Designing a minibinder against a Symmachiella PilZ domain protein

A phenylalanine on one of the target's beta strands lies at the heart of this site, where the starting binder's first two helices meet it. The target is a PilZ domain-containing protein from Symmachiella, and the binder is a helical miniprotein of 77 residues.

Target: MVIANSQDQKIELQNYLQRLTDATDPQPANIVELRIEERLSRTLPTLVAPWGENGPAIDQAMFVVTKNLSATGVSLISQTGIETENLLMVLLNQSEFRFLKGLVRYRRPIDGGFVQVGVELERIVDPCEFPKLLQLAKLIARLNRS

Starting binder: SEEEEEEEEEELLEKLLGNIRANLRYFFRNLKKDDGDDDKDEGKAIRKRLFWLFSRFAKNFPAVREVLKEEEEEEEQ

All structures here are computed, as is every verdict on whether binding rises, falls or holds steady; nothing is measured. Each design is built on the best so far, the incumbent, and compared with it. Replacements always refer to the binder.

1. The design combines K15R, I20E and F54Y. Binder K15 rests on target D59, I20 on target L47 and F63, and F54 also on F63, the central phenylalanine. The binder with these replacements is predicted to underperform the incumbent and is dropped. It yields no reliable pose, but burying a carboxylate and a hydroxyl against a nonpolar patch is a plausible cost.

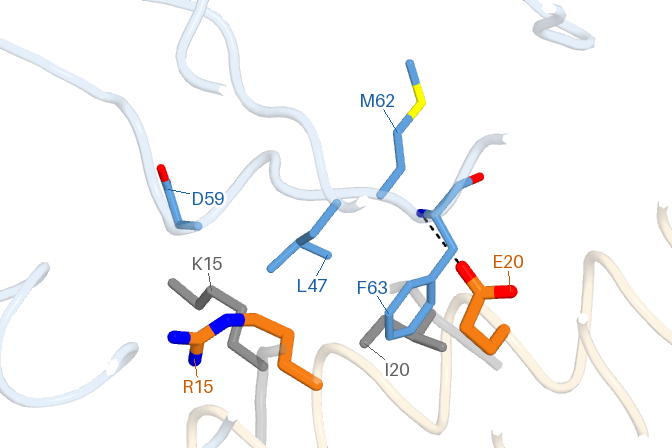
K15R and I20E near target L47, D59, M62 and F63, with old side chains gray, new ones orange and target residues blue. Dashes in these pictures mark polar contacts in a single prediction; the text counts only contacts that most of the models share.

2. Next come E9Y, I20F and P62T. Binder E9 grazes target K138, P62 grazes target L143, and I20 sits on target L47 and F63. With this set included, the binder is expected to trail the incumbent. Its placement is uncertain. A ring at position 20 may be too bulky, though either companion could be responsible.

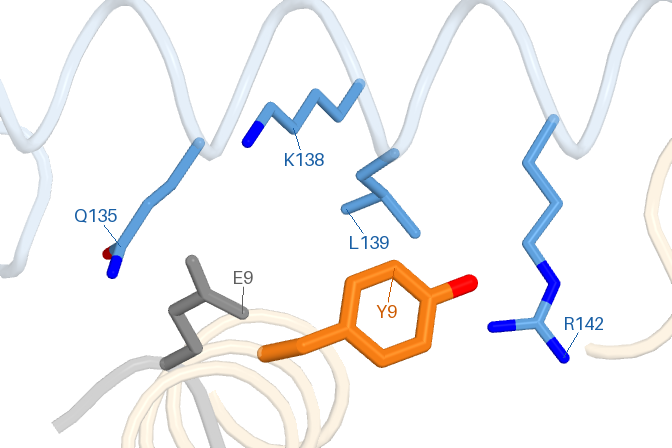
E9Y beside target Q135, K138, L139 and R142.

3. The replacements are N30Y and I46L. Binder N30 only brushes target Q79, and I46 has no lasting contact. The predicted hold on the target is far tighter, and this becomes the incumbent. Y30 hydrogen-bonds to target D111 and lies against G112 and F114, while L46 meets target I77 and F114. Binder Y26 and R49 also gain hydrogen bonds, to the target's G112 backbone and S41 respectively. The pair probably helps by covering the nonpolar surface around F114, though their shares cannot be separated.

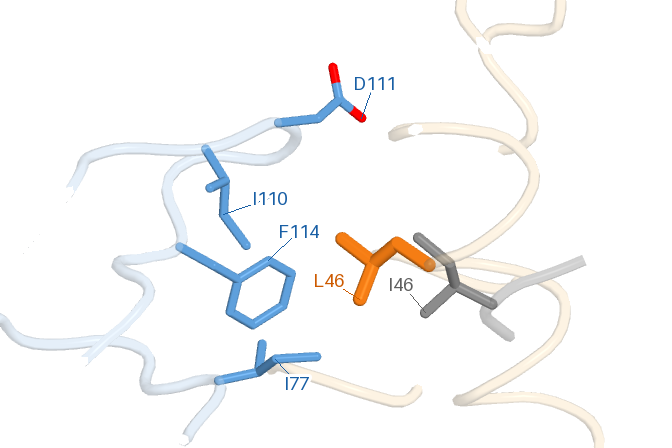
I46L near target I77, I110, D111 and F114, with the old binder laid onto the new pose.

4. This design carries A22T and G43S. Binder A22 makes no stable contact, and G43 skims target D111. The resulting binder is predicted to fall short of the incumbent. T22 stays uninvolved and S43 hydrogen-bonds to D111, while binder K15 and N19 gain polar links to target D59. However, binder Y30 loses its own bond to D111, and Y26 its bond to target G112. Those losses may outweigh the gains.

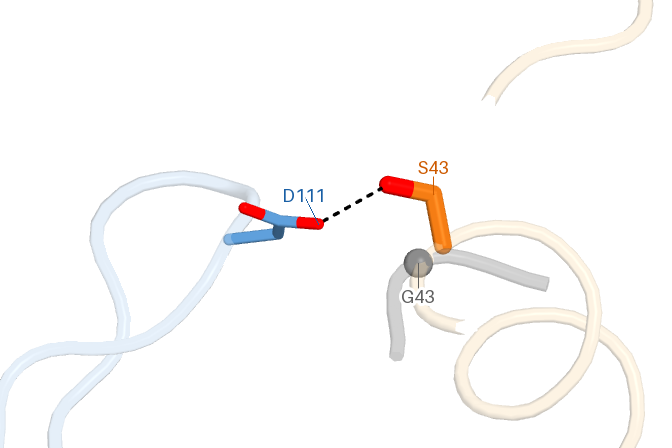
G43S beside target D111.

5. Here the replacements are E10K, E14L and Y26M. Binder E10 and E14 form salt bridges with target R142, and Y26 lies on target Q79 and F114 while bonding to the G112 backbone. As long as these are included, the binder is expected to lag far behind the incumbent. K10 and L14 lose touch with the target, although binder E9 takes over pairing with R142. M26 keeps only target Q79. Losing the tyrosine's ring and hydroxyl probably hurts, as may removing acids near an arginine.

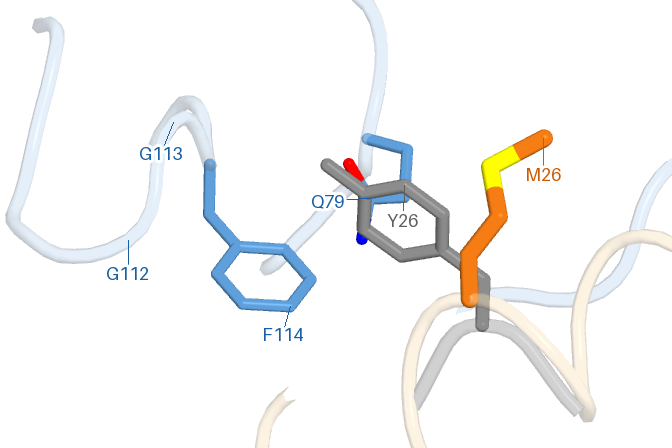
Y26M near target Q79, G112, G113 and F114.

6. E9Y, E10Y and Y30F go in together. In the incumbent, E9 touches target Q135 and pairs with K138, E10 pairs with target R142, and Y30 bonds to target D111. The modelled grip is much looser. Y9 shifts to a hydrogen bond with R142, and Y10 finds no steady partner. F30 still covers target G112 and F114 but has no hydroxyl for D111. The combined loss of these polar links is a likely cause.

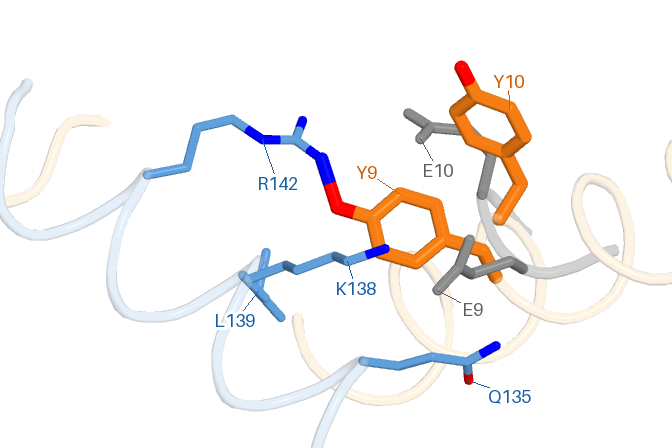
E9Y and E10Y beside target Q135, K138, L139 and R142.

7. The design introduces L13V, Y26V and W52P. Binder L13 touches target K138 and L139, Y26 spans target Q79, G112 and F114, and W52 rests on target D25, P28 and T43. This binder is predicted to underperform the incumbent. V13 retains only L139, V26 loses the G112 hydrogen bond, and P52 leaves the interface. Proline also lacks the backbone NH that a helix needs, so it may distort the second helix.

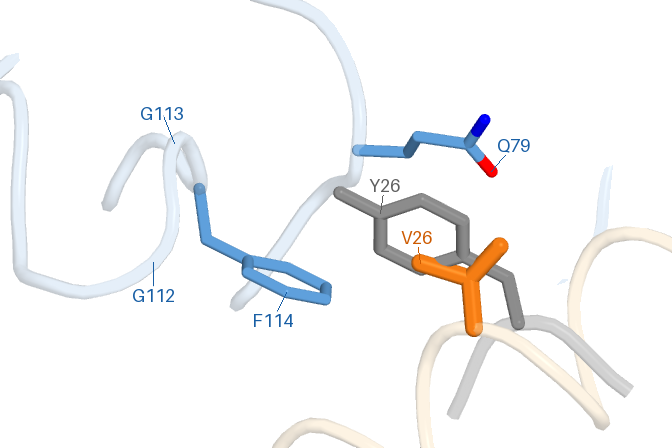
Y26V near target Q79, G112, G113 and F114.

8. Now come E10W, N19Q and A45T. Binder E10 pairs with target R142, N19 grazes target D59 and A61, and A45 grazes target Q27. With these in place, binding is expected to be far weaker than the incumbent's. No trustworthy pose emerges, and the old contacts, mostly light, do not explain so large a drop.

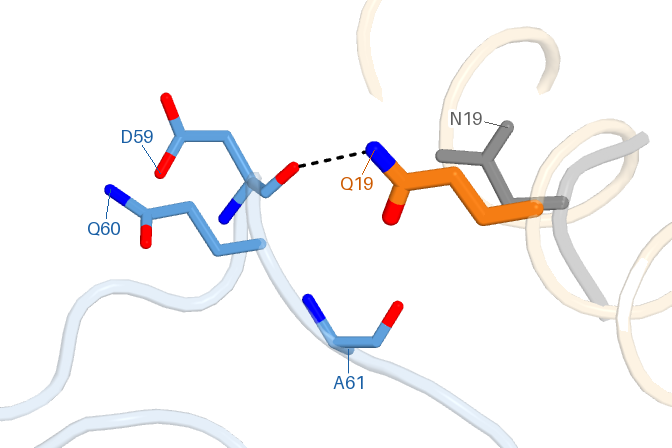
N19Q beside target D59, Q60 and A61.

9. This design makes L16Y, R49N and R56M. Binder L16 contacts target D59 and L139, R49 hydrogen-bonds to target Q27, S41, T43 and the K67 backbone, and R56 pairs with target D25. The predicted hold is far looser, with no dependable pose. Tyrosine may crowd position 16, asparagine has much less reach than arginine, and methionine cannot form a salt bridge. Any of these could contribute.

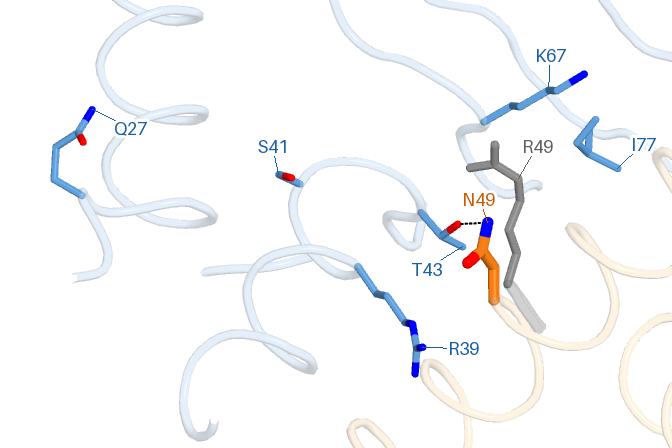
R49N near target Q27, S41, T43 and K67.

10. The replacements are L12T, K15E and E42L. Binder L12 rests on target D59, which K15 just reaches, while E42 pairs with target R108 and touches I110. The binder carrying them is predicted to fall well below the incumbent. Its pose is unresolved, but charge offers a possible reason: E15 puts an acid near D59, and L42 removes the partner of R108.

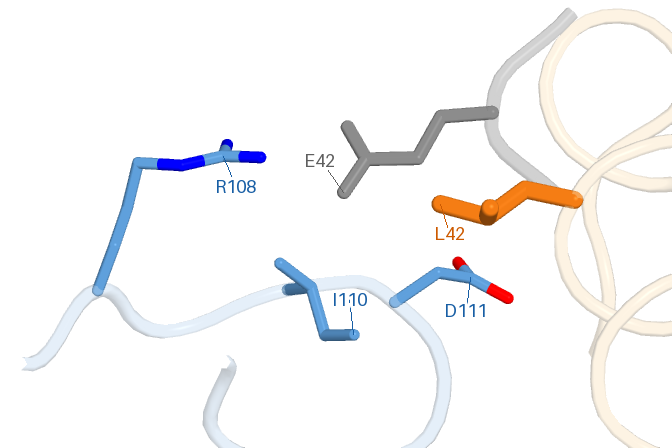
E42L near target R108, I110 and D111, with the variant laid onto the earlier design's pose.

11. E10D, L13I and R49L come next. Binder E10 pairs with target R142, L13 touches target K138 and L139, and R49 holds its hydrogen-bond network around target T43. With these included, the binder is expected to track the incumbent closely, and the incumbent stays. D10 loses the salt bridge, I13 keeps the leucine's contacts, and L49 nestles against target Q27, I31 and T43. Nonpolar packing may compensate for the hydrogen bonds. The lost salt bridge alone now looks a weak explanation for designs 5, 6 and 8.

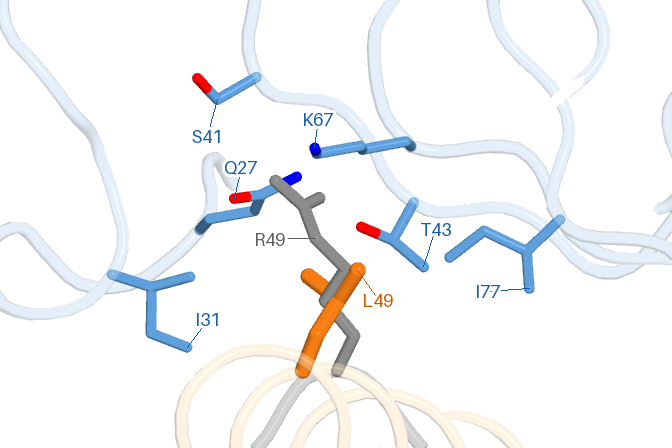
R49L near target Q27, I31, S41, T43 and K67.

12. The design combines L13D, Y26N and Y30L. Binder L13 lies against target K138 and L139, while both tyrosines cover target F114 and bond to neighboring D111 or G112. The computed hold is far looser, and no convincing pose is found. Stripping both rings from F114 is a likely cause, and a charge beside L139 may add to it.

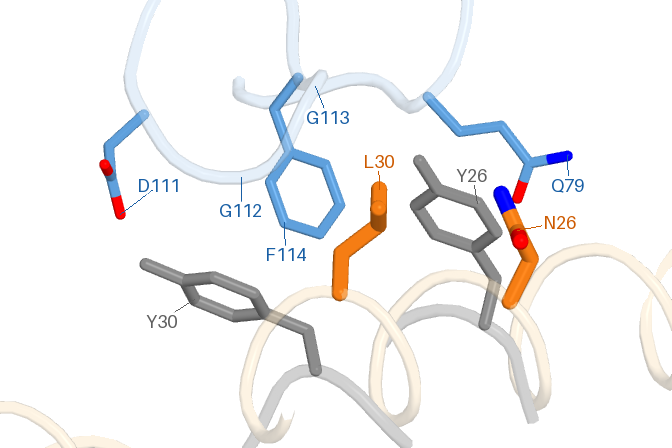
Y30L and Y26N near target Q79, D111, G112 and F114, with the variant laid onto the earlier design's pose.

13. This design carries L16I, G43S and A63L. Binder L16 touches target D59 and L139, G43 skims target D111, and A63 skims target L143. The new binder is predicted to outbind the incumbent and replaces it. I16 meets target I58 and L139, an all-nonpolar setting, S43 bonds to D111, and L63 remains peripheral. Binder E42 loses its bridge to target R108. Binder K15 and N19 gain links to D59, as in design 4, which also had S43. The difference may therefore lie in I16's fit or in the tyrosines keeping their hydrogen bonds this time.

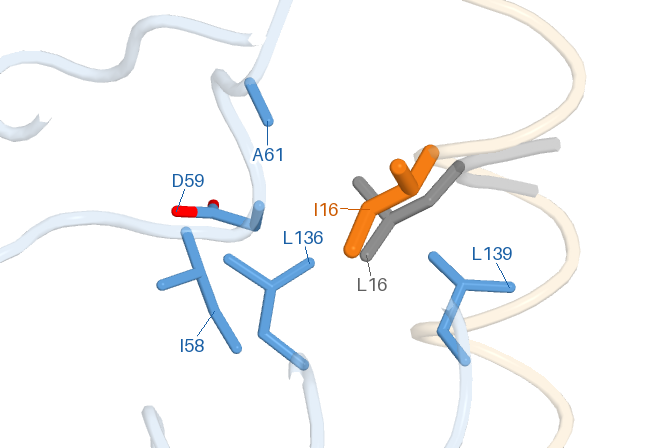
L16I near target I58, D59, A61, L136 and L139.

14. The replacements are E9H and F57I. Binder E9 touches target Q135 and pairs with K138, and F57 lies on target P45 and F63. With both included, predicted binding stays about level, so neither is kept. H9 retains only Q135 and I57 only P45, while binder F61 gains contact with target L92. Neither the salt bridge nor the ring at position 57 appears essential.

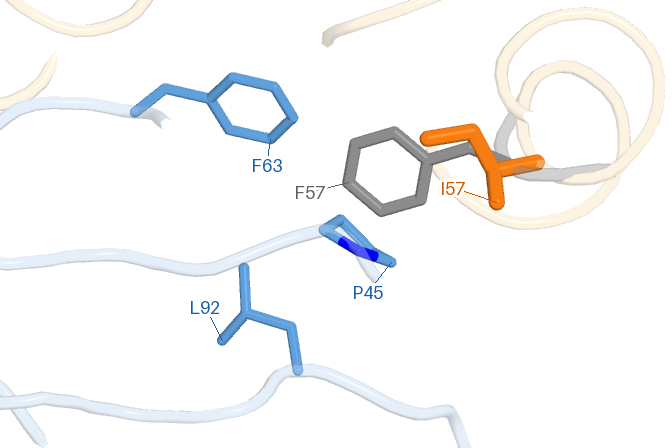
F57I near target P45, F63 and L92.

15. Next are L13S, F57L and K59R. Binder L13 rests on target L139, F57 on target P45 and F63, and K59 has no steady partner. The modelled hold is tighter, making this the incumbent. S13 only grazes target L139 and R142, L57 keeps P45, and R59 remains uninvolved. Elsewhere, binder N60 bonds to target N93, F61 reaches target L92, and E42 regains target R108, though K15 loses its bridge to target D59. A smaller residue 57 may let its neighbors settle closer, but isoleucine brought no net gain in design 14, so the cause is uncertain.

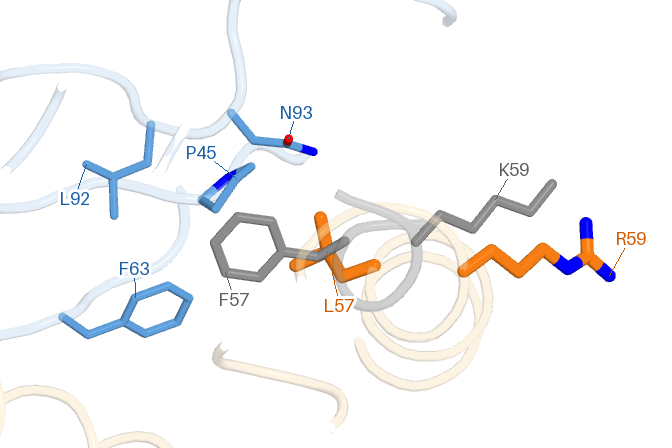
F57L and K59R near target P45, F63, L92 and N93.

16. The design makes D37E and E75A, in the binder's loop and third helix, where neither residue holds a target contact. The resulting binder is predicted to match the incumbent, which is retained. Both new residues also stay clear of the target, which probably explains the tie, although binder R49 picks up a bond to target Q27.

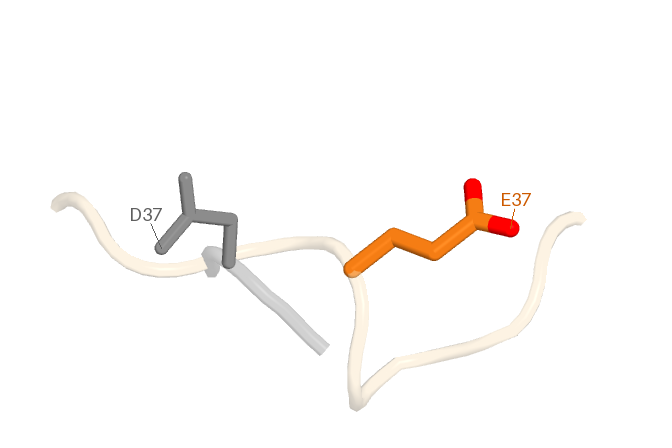
D37E, with no target residue close enough to be drawn.

The best overall is design 15, which carries L13S, L16I, N30Y, G43S, I46L, F57L, K59R and A63L. It has a confidently modelled interface and is predicted to bind far better than the start.

Final binder: SEEEEEEEEEELSEKILGNIRANLRYFFRYLKKDDGDDDKDESKALRKRLFWLFSRLARNFPLVREVLKEEEEEEEQ

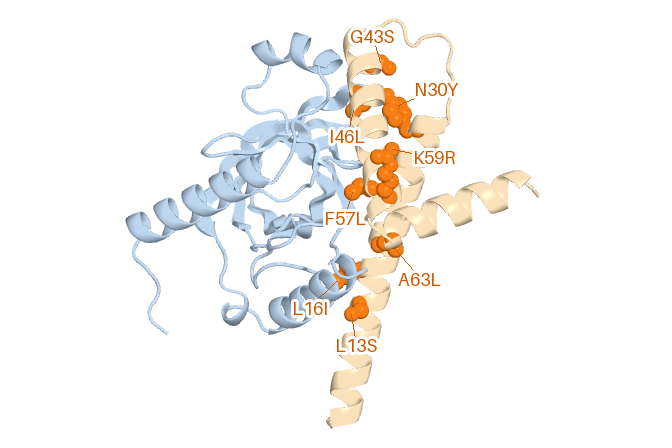
The final complex, with the target pale blue, the binder pale orange and side chains that differ from the start as orange spheres.

The predictions favor a nonpolar core on target F63, supplied by binder I20, L24, F27 and F54, with I16 against target I58 and L139 and L46 against target I77. They favor tyrosines at binder positions 26 and 30, whose rings cover target F114 and which hydrogen-bond to G112 and D111. At the rim, the best design sets binder E42 against target R108, R56 against target D25, and W52 against the target loop around P28. Binder positions 13, 49 and 57 are more forgiving, accepting serine, leucine and a smaller aliphatic residue respectively.

Because replacements came in groups, the cautions are inferences. The predictions disfavor charge or extra bulk at binder position 20, tyrosine at 16, loss of either tyrosine at 26 or 30, proline within the second helix, and an acid facing target D59.